A tryptophan on a surface loop marks this site on an NADPH-dependent FMN reductase-like domain-containing protein. Beside it run a short strand and several helices, which the binder, a 67-residue minibinder, meets with two helices of its own. All structures and effects described here come from computation, not experiment.

Target sequence: MNVLLFNGCSDTRPETTGRKLSAYLYQQLTDKGYTVTQVNVSDAHIPFFELRQPNPPAEVEAMVDAFMRSDLQIWLTPLYHGGMTGAMKNCLDWLELTARNEKPYLTDKVVGLVCWADGGQAMQGINAMDAVAKALRAWVIPYTVPLVKGQLYTDAHRRELSVEHTRKLDRLIALLGNARQSFALIS

Starting binder: GKQASSPSSREFFARLLDFTNQAAERGNLERYERLLQFFQELLEMVDNEEAQRQYAEQRERFAALRR

Folding the sequences together gives this model.
Amino acid sequence: MNVLLFNGCSDTRPETTGRKLSAYLYQQLTDKGYTVTQVNVSDAHIPFFELRQPNPPAEVEAMVDAFMRSDLQIWLTPLYHGGMTGAMKNCLDWLELTARNEKPYLTDKVVGLVCWADGGQAMQGINAMDAVAKALRAWVIPYTVPLVKGQLYTDAHRRELSVEHTRKLDRLIALLGNARQSFALIS
Amino acid sequence: GKQASSPSSREFFARLLDFTNQAAERGNLERYERLLQFFQELLEMVDNEEAQRQYAEQRERFAALRR
Repeated sequence: MNVLLFNGCSDTRPETTGRKLSAYLYQQLTDKGYTVTQVNVSDAHIPFFELRQPNPPAEVEAMVDAFMRSDLQIWLTPLYHGGMTGAMKNCLDWLELTARNEKPYLTDKVVGLVCWADGGQAMQGINAMDAVAKALRAWVIPYTVPLVKGQLYTDAHRRELSVEHTRKLDRLIALLGNARQSFALIS
Repeated sequence: GKQASSPSSREFFARLLDFTNQAAERGNLERYERLLQFFQELLEMVDNEEAQRQYAEQRERFAALRR
């Protein structure tokens, strides 16, 4: 079973919250026997979306293929101005290339949503991602993971995620697996 | 505490309900039970009164079919 980790954090620094959350999820998913693909918008080199692009760059084709091969997806974003990062939305716009596929966009994909914010408003990013995922025909798991960035770590050095937050991520993984099993007769 | 449901949770629960109805109509009790277990797991984590009522109705239907 294939899981895509789609990290929408556009910060290019190596020790970002998005990469730490992705690393935790990657480890937990691989431990459960999933095949995991990681896409980080910060280093995927995806150009601005062009509607009529007959020869999309190889980076775009690889990213779109990763979306199409997945059975499950987890989307991660910091809260930027009420929503996901602009780079993340730009990547998602390229899924238009699949409009004429037998299963276009994210049809029959199950998506889990993770967003963090400095304050208590990460649900704004969850709601914005939910609207886009729905428009792309995905099924969004009802359990979502809004997080407060300052509460993610056990100490100020940001070395380890707190147990409270790893429990939420573990619940998301378990529910995504059960959703895929329950929906197994979709195709 | 339970999480408040997202804006699209109604659609997800509606899809799940459709699958439970199909399993019941086809007499696939093994699939019906798996779907209800997943339905219950979601409701343990997410607060949704409409989905809770639908789940309760499906549990009664499952019990009747199992007899």

The tryptophan is Trp139. Throughout, residues numbered above 100 are the target's and the rest are the binder's. Each variant is built on the current lead, and its mutations are carried forward only if it becomes the new lead.

## Variant 1: positions 12, 19 and 31

Phe12 to Met and Phe19 to Tyr alter the first helix, and Arg31 to Tyr the second. Phe12 lies against Trp139, Val140, Ile141, Pro142 and Phe183, and Phe19 against Phe183 and Ile186. Arg31 touches Leu185 and hydrogen-bonds to the Ser182 backbone.

The predicted hold on the target is far looser. No reliable pose emerges, so the cause is uncertain, though flexible methionine may poorly replace a ring with so many neighbours.

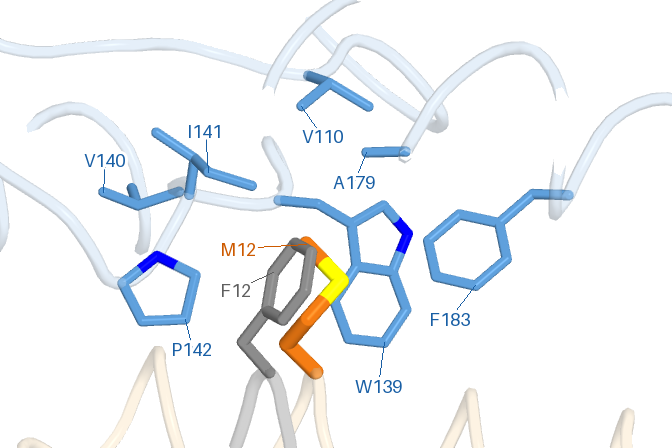
Phe12 to Met near Trp139, Pro142 and Phe183, with the old side chain gray, the new one orange and target residues blue. Throughout, dashed lines are the polar contacts of just the one model drawn; the text goes by what most predictions agree on, which may be fewer bonds.

## Variant 2: positions 8, 15 and 16

The first helix takes Ser8 to Gly, Arg15 to Ala and Leu16 to Ser. Ser8 hydrogen-bonds to Asp130, Arg15 rests on Trp139 and Phe183, and Leu16 makes no lasting target contact.

The model suggests much lower affinity. Gly8 only grazes Asp130, Ala15 reaches Trp139 alone, and Ser16 brushes Phe183. Smaller side chains probably leave the aromatic pair exposed, and losing leucine may destabilize the helix.

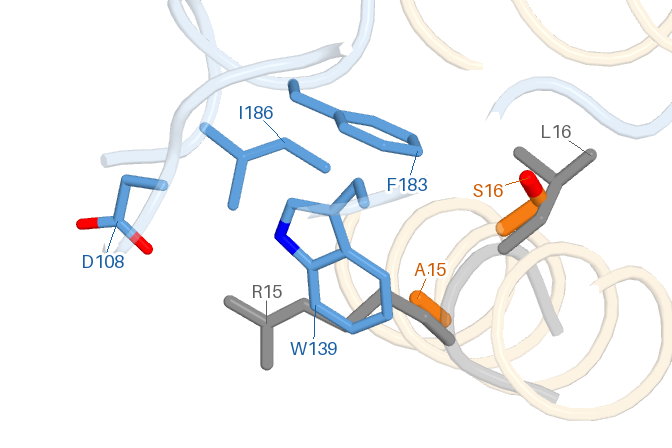
Arg15 to Ala and Leu16 to Ser beside Trp139, Phe183 and Ile186.

## Variant 3: positions 31, 35 and 41

Arg31 to His, Leu35 to Gly and Glu41 to Phe lie along the second helix. Arg31 and Leu35 both engage Ser182, while Glu41 touches Leu175 and hydrogen-bonds to Asn178.

The combination is predicted to reduce affinity. Phe41 spreads over Ala174, Leu175 and Asn178, but the hydrogen bonds from 31 and 41 disappear. Gly35 loses Ser182 and may also loosen the helix.

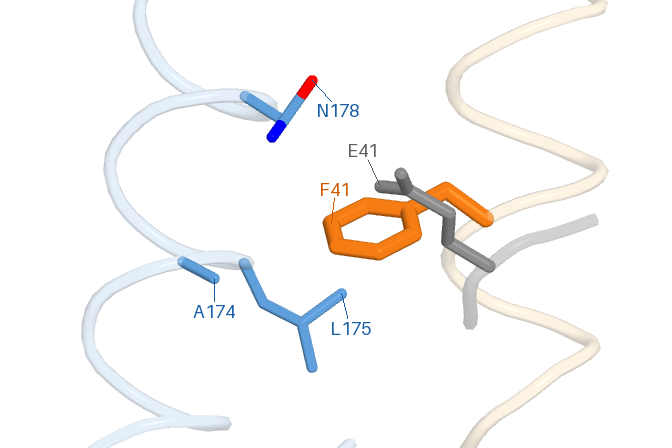
Glu41 to Phe against Ala174, Leu175 and Asn178.

## Variant 4: positions 38, 41 and 42

The mutations are Phe38 to Ser, Glu41 to Lys and Leu42 to Phe. Phe38 covers Leu175, Asn178 and Ala179 next to Glu41, and Leu42 sits against Ile141, Pro142 and Leu175.

The modelled grip weakens sharply. Ser38 hydrogen-bonds to Asn178 and Ser182, Lys41 makes only glancing contact, and Phe42 extends to Ala179, while Phe12 loses Trp139 and Val140. The new polar bonds seem a poor exchange for a ring covering nonpolar surface.

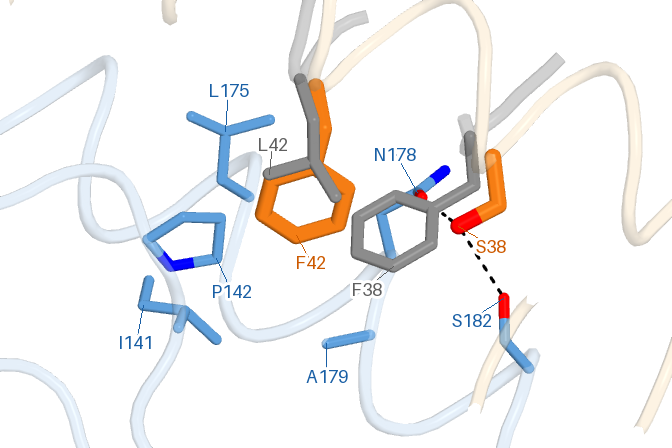
Leu42 to Phe and Phe38 to Ser near Ile141, Leu175, Asn178 and Ser182.

## Variant 5: positions 8, 11 and 42

Ser8 to Asn and Glu11 to Asp accompany Leu42 to Met. Ser8 bonds to Asp130, Glu11 forms a salt bridge with Lys134, and Leu42 meets Ile141, Pro142 and Leu175.

Computed affinity falls. Asn8 still bonds to Asp130 and Met42 keeps leucine's partners, but the shorter Asp11 misses Lys134. Phe12 also loses Val140 and Phe13 loses Pro142, hinting that the first helix sits less snugly.

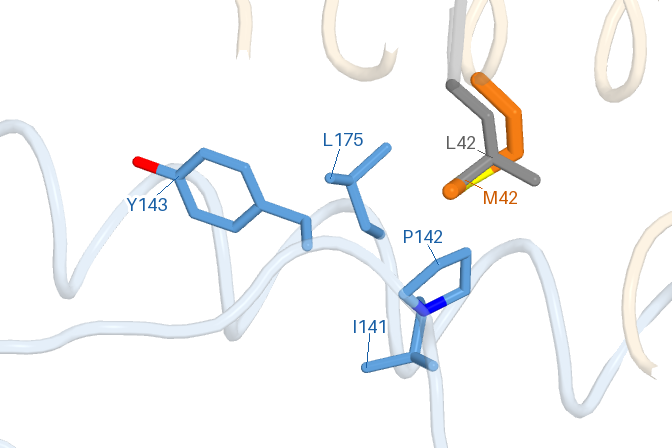
Leu42 to Met among Ile141, Pro142 and Leu175.

## Variant 6: positions 15, 19 and 45

Here the mutations are Arg15 to His, Phe19 to Leu and Met45 to Leu. Arg15 spans Trp139 and Phe183, Phe19 meets Phe183 and Ile186, and Met45 lies against Tyr143 and Arg171.

The prediction is affinity-enhancing, and this becomes the current lead. His15 keeps both aromatic partners, Leu19 keeps Phe183, and Leu45 adds Leu175. Histidine and leucine are less flexible than arginine and methionine and may cost less to immobilize, though no mutation is tested alone.

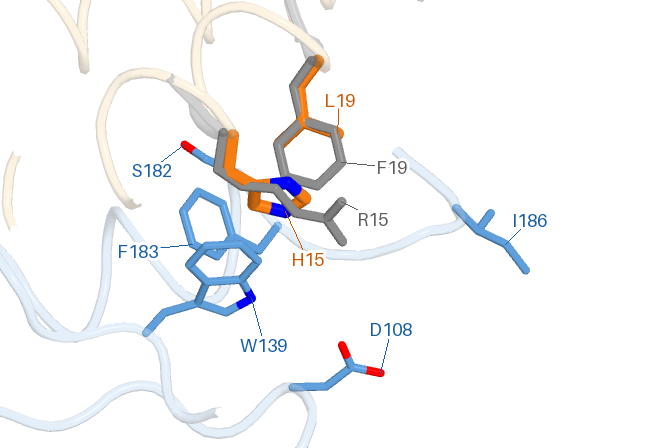
Arg15 to His and Phe19 to Leu beside Trp139, Phe183 and Ile186.

## Variant 7: positions 6, 9 and 37

Ser6 to Thr and Ser9 to Gly lie around the start of the first helix, with Gln37 to Asp in the second. Ser6 only skims Asp130 and nearby residues, Ser9 touches Pro142, and Gln37 has no regular partner.

The predicted hold is tighter, and all three mutations join the lead. Thr6 rests on Asp130 and hydrogen-bonds to it, Gly9 makes little contact, and Asp37 stays clear. Phe12 gains Ala179 and Leu19 gains Ile186, so a new anchor and less bulk may let the helix settle.

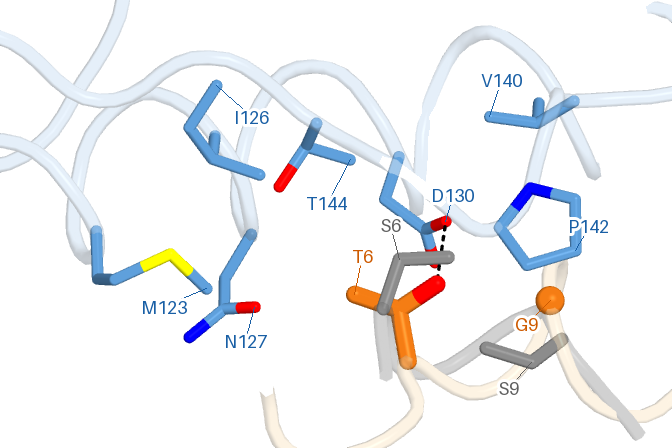
Ser6 to Thr and Ser9 to Gly near Asp130, Val140 and Pro142.

## Variant 8: positions 11, 12, 31 and 45

This variant combines Glu11 to Asp, Phe12 to Gln, Arg31 to Leu and Leu45 to Arg. Glu11 pairs with Lys134, Phe12 nestles between the Trp139 loop and Phe183, Arg31 meets Ser182, Leu185 and Ile186, and Leu45 meets Tyr143 and Arg171.

The model suggests far lower affinity and finds no dependable pose. Plausible causes are a polar amide in Phe12's hydrophobic seat and a positive charge beside Arg171.

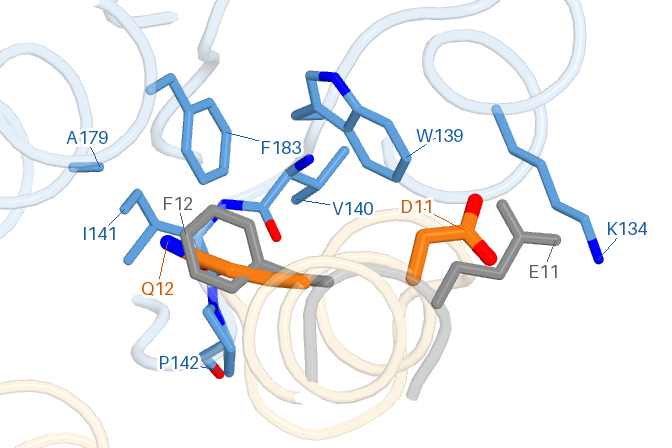
Phe12 to Gln and Glu11 to Asp near Lys134, Trp139 and Phe183, with the variant laid onto the earlier design's pose.

## Variant 9: positions 8, 11, 34 and 64

Ser8 to Gly and Glu11 to Ala come with Arg34 to Lys and, in the third helix, Ala64 to Arg. Ser8 engages Asp130 and Val140, Glu11 pairs with Lys134, Arg34 brushes Leu185, and Ala64 is off the interface.

The set is predicted to enhance affinity and becomes the current lead. Gly8 keeps a backbone hydrogen bond to Asp130, Ala11 gives up the salt bridge, and Lys34 and Arg64 add no contacts. The contacts do not explain the gain, but the bridge appears dispensable. Gly8 also occurred in variant 2, so its effect may depend on context, or that loss arose at 15 and 16.

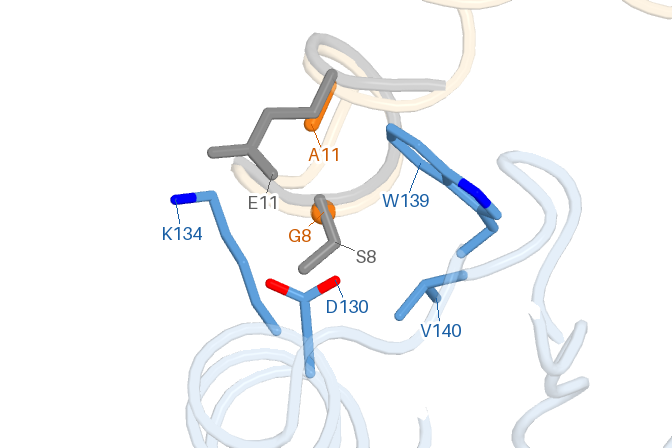
Ser8 to Gly and Glu11 to Ala near Asp130 and Lys134.

## Variant 10: positions 9, 13, 19 and 45

The mutations are Gly9 to Asp, Phe13 to Met, Leu19 to Arg and Leu45 to Ile. Gly9 skims Pro142, Phe13 rests on it, Leu19 meets Phe183 and Ile186, and Leu45 meets Tyr143 and Arg171.

The modelled hold is much looser. Ile45 keeps its partners, but Asp9 presses on Pro142, Met13 leaves it, and Arg19 trades Ile186 for a bond to the Phe183 backbone. Gln3 also loses its bonds to Thr144. Charges probably suit these nonpolar surfaces poorly.

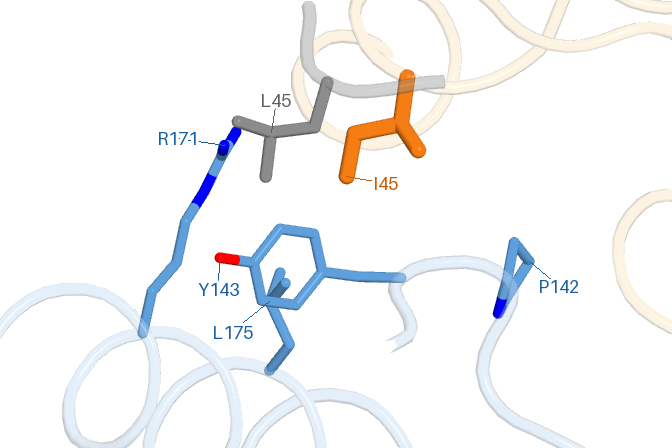
Leu45 to Ile beside Tyr143 and Arg171.

## Variant 11: positions 12, 15 and 38

Phe12 to Ile, His15 to Tyr and Phe38 to Tyr alter three rings. Phe12 reaches from the Trp139 loop to Ala179, His15 spans Trp139 and Phe183, and Phe38 covers Leu175, Asn178 and Ala179.

Computed affinity drops steeply. Tyr15 keeps its partners and Tyr38 adds a bond to the Leu175 backbone, but Ile12 misses Ile141 and Ala179. A short, branched side chain likely underfills this space.

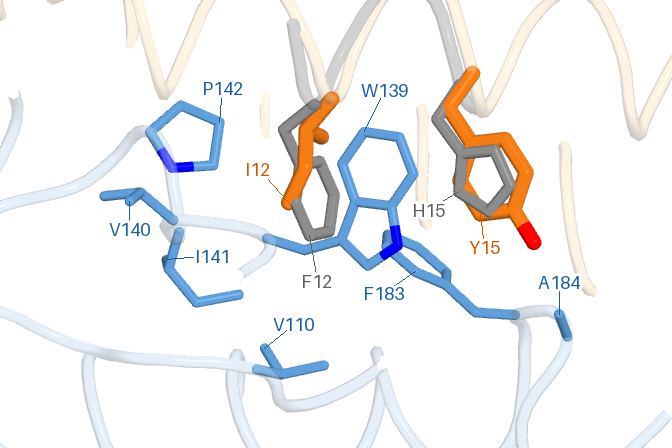
Phe12 to Ile and His15 to Tyr near Trp139, Ile141 and Phe183.

## Variant 12: positions 38, 45 and 46

Phe38 to Tyr returns with Leu45 to Phe and Val46 to Leu. Phe38 lies over Leu175, Leu45 against Tyr143 and Arg171, and Val46, in the following loop, against Pro142 and Tyr143.

These mutations are predicted to reduce affinity. Tyr38 again bonds to Leu175 and Phe45 gains no partner, while Leu46 loses Tyr143 and Leu42 loses Ile141. Extra bulk may nudge the helix outward.

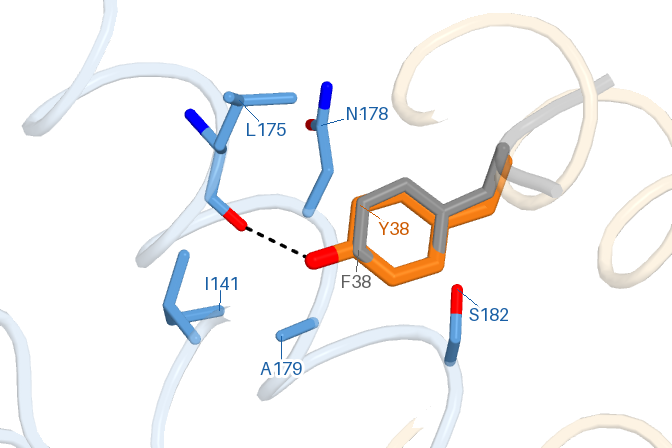
Phe38 to Tyr against Leu175, Asn178 and Ala179.

## Variant 13: positions 11, 13 and 42

Ala11 to Val and Phe13 to Tyr accompany Leu42 to Gln. Ala11 grazes Lys134 and Trp139, while Phe13 and Leu42 share Pro142, with Leu42 also on Ile141 and Leu175.

The predicted grip is far weaker. Val11 makes firmer contact and Tyr13 keeps Pro142, but Gln42 scarcely reaches leucine's partners. A polar amide on this hydrophobic patch is the likeliest cause.

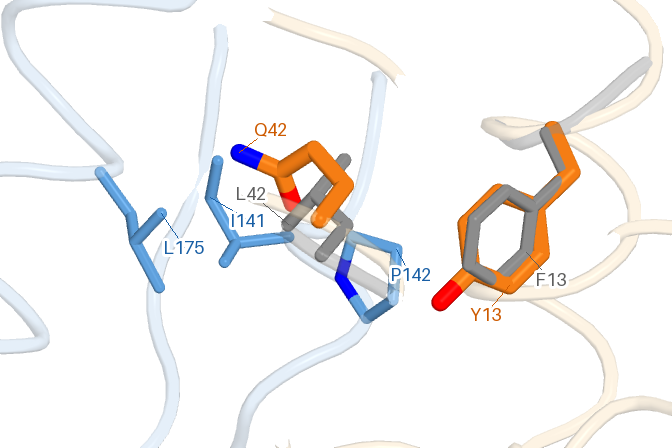
Leu42 to Gln and Phe13 to Tyr near Ile141, Pro142 and Leu175.

## Variant 14: positions 3, 11, 19 and 31

The mutations are Gln3 to Met, Ala11 to Val, Leu19 to Phe and Arg31 to Leu. Gln3 hydrogen-bonds to Thr144 and Arg31 to Ser182, while Ala11 grazes Lys134 and Leu19 meets Phe183 and Ile186.

The model leaves affinity about where it was, and the lead is unchanged. Met3 lies on Tyr143 and Thr144, Val11 on Lys134, and Leu31 on Leu185 and Ile186, while Phe19 adds Trp139. Nonpolar contact may offset the lost hydrogen bonds.

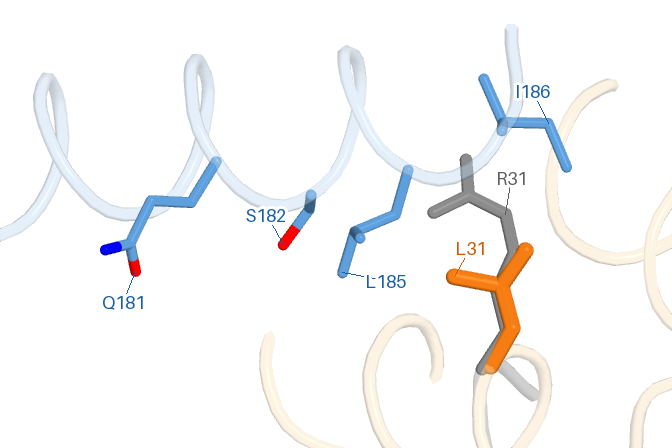
Arg31 to Leu beside Ser182, Leu185 and Ile186.

## Variant 15: positions 15, 38 and 41

His15 to Phe joins Phe38 to Thr and Glu41 to Trp. His15 spans Trp139 and Phe183, while Phe38 and Glu41 share Leu175 and Asn178.

The prediction is affinity-reducing. Phe15 keeps both partners, Trp41 covers Ala174, Leu175 and Asn178, and Thr38 bonds to Asn178 and Ser182. As with serine, a small hydroxyl side chain seems unable to replace the ring at 38.

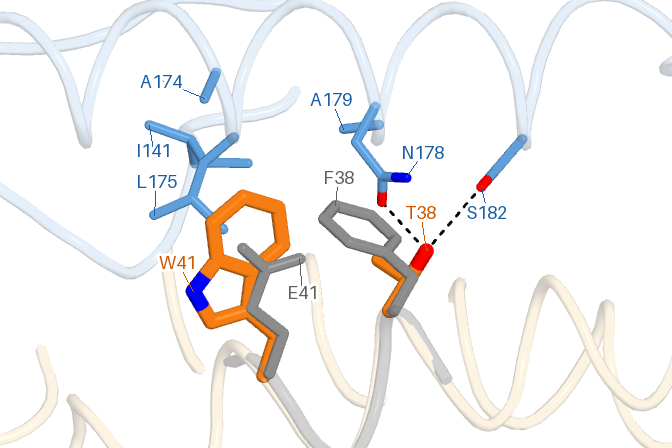
Phe38 to Thr and Glu41 to Trp near Leu175, Asn178 and Ser182.

## Variant 16: positions 9, 15 and 19

Gly9 to Ser and His15 to Arg restore starting residues, alongside Leu19 to Glu. Gly9 skims Pro142, His15 spans Trp139 and Phe183, and Leu19 meets Phe183 and Ile186.

The modelled hold loosens. Ser9 and Arg15 resume their original contacts, but both Glu19 and Arg31 lose Ile186. A carboxylate is probably unwelcome there, although the reversions may contribute.

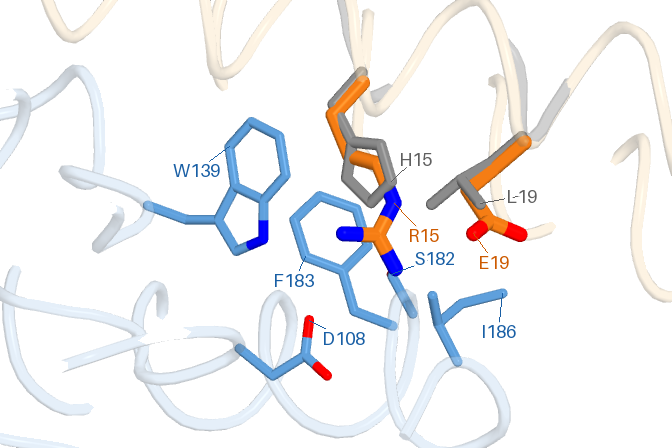
His15 to Arg and Leu19 to Glu beside Trp139, Phe183 and Ile186.

## Variant 17: positions 12, 15 and 42

The mutations are Phe12 to Trp, His15 to Ile and Leu42 to Tyr. Phe12 and His15 share Trp139 and Phe183, and Leu42 sits on Ile141, Pro142 and Leu175.

The model suggests much lower affinity, with the binder repositioned. Trp12 bonds to the Val140 backbone, Ile15 moves to Ile141, Leu175 and Ala179, and Tyr42 moves to Trp139. The bonds to Asp130 vanish. The larger rings probably cannot fit the original arrangement.

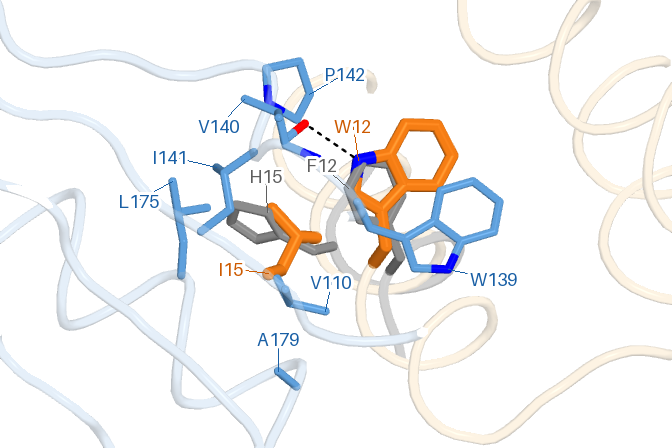
Phe12 to Trp and His15 to Ile near Trp139, Ile141 and Leu175, with the old binder laid onto the new pose.

## What the target favors

The best design is variant 9, which also carries the mutations of variants 6 and 7. It is predicted to bind far better than the start, with a confidently modelled interface.

Final binder: GKQASTPGGRAFFAHLLDLTNQAAERGNLERYEKLLDFFQELLELVDNEEAQRQYAEQRERFARLRR

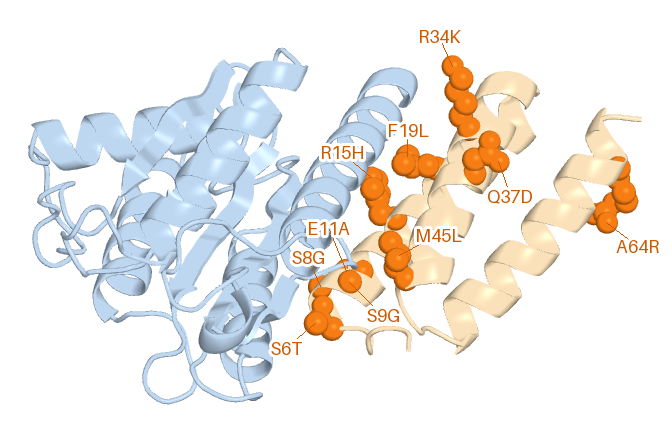
The final complex, with the target pale blue, the binder pale orange and side chains that differ from the start as orange spheres.

The predictions favor a closely fitted hydrophobic centre: Phe12 between the Trp139 loop and Phe183, Phe38 over Leu175 and Ala179, and Leu42 on Ile141 and Pro142. Every variant altering one of these fares worse, though always with other mutations present.

Around that centre, they favor His15 against Trp139 and Phe183, Phe13 on Pro142, a nonpolar residue at 19, and Leu45 and Val46 by Tyr143. At Asp130 they favor hydrogen bonds from Thr6 and the Gly8 backbone, with glycine also at 9. Positions 3, 11 and 31 appear more forgiving and can take nonpolar side chains.

The changes to avoid, by these predictions, are polar or oversized residues at 12 and 42, small polar ones at 38, charges at 19, and new hydrogen bonds gained at the expense of hydrophobic fit.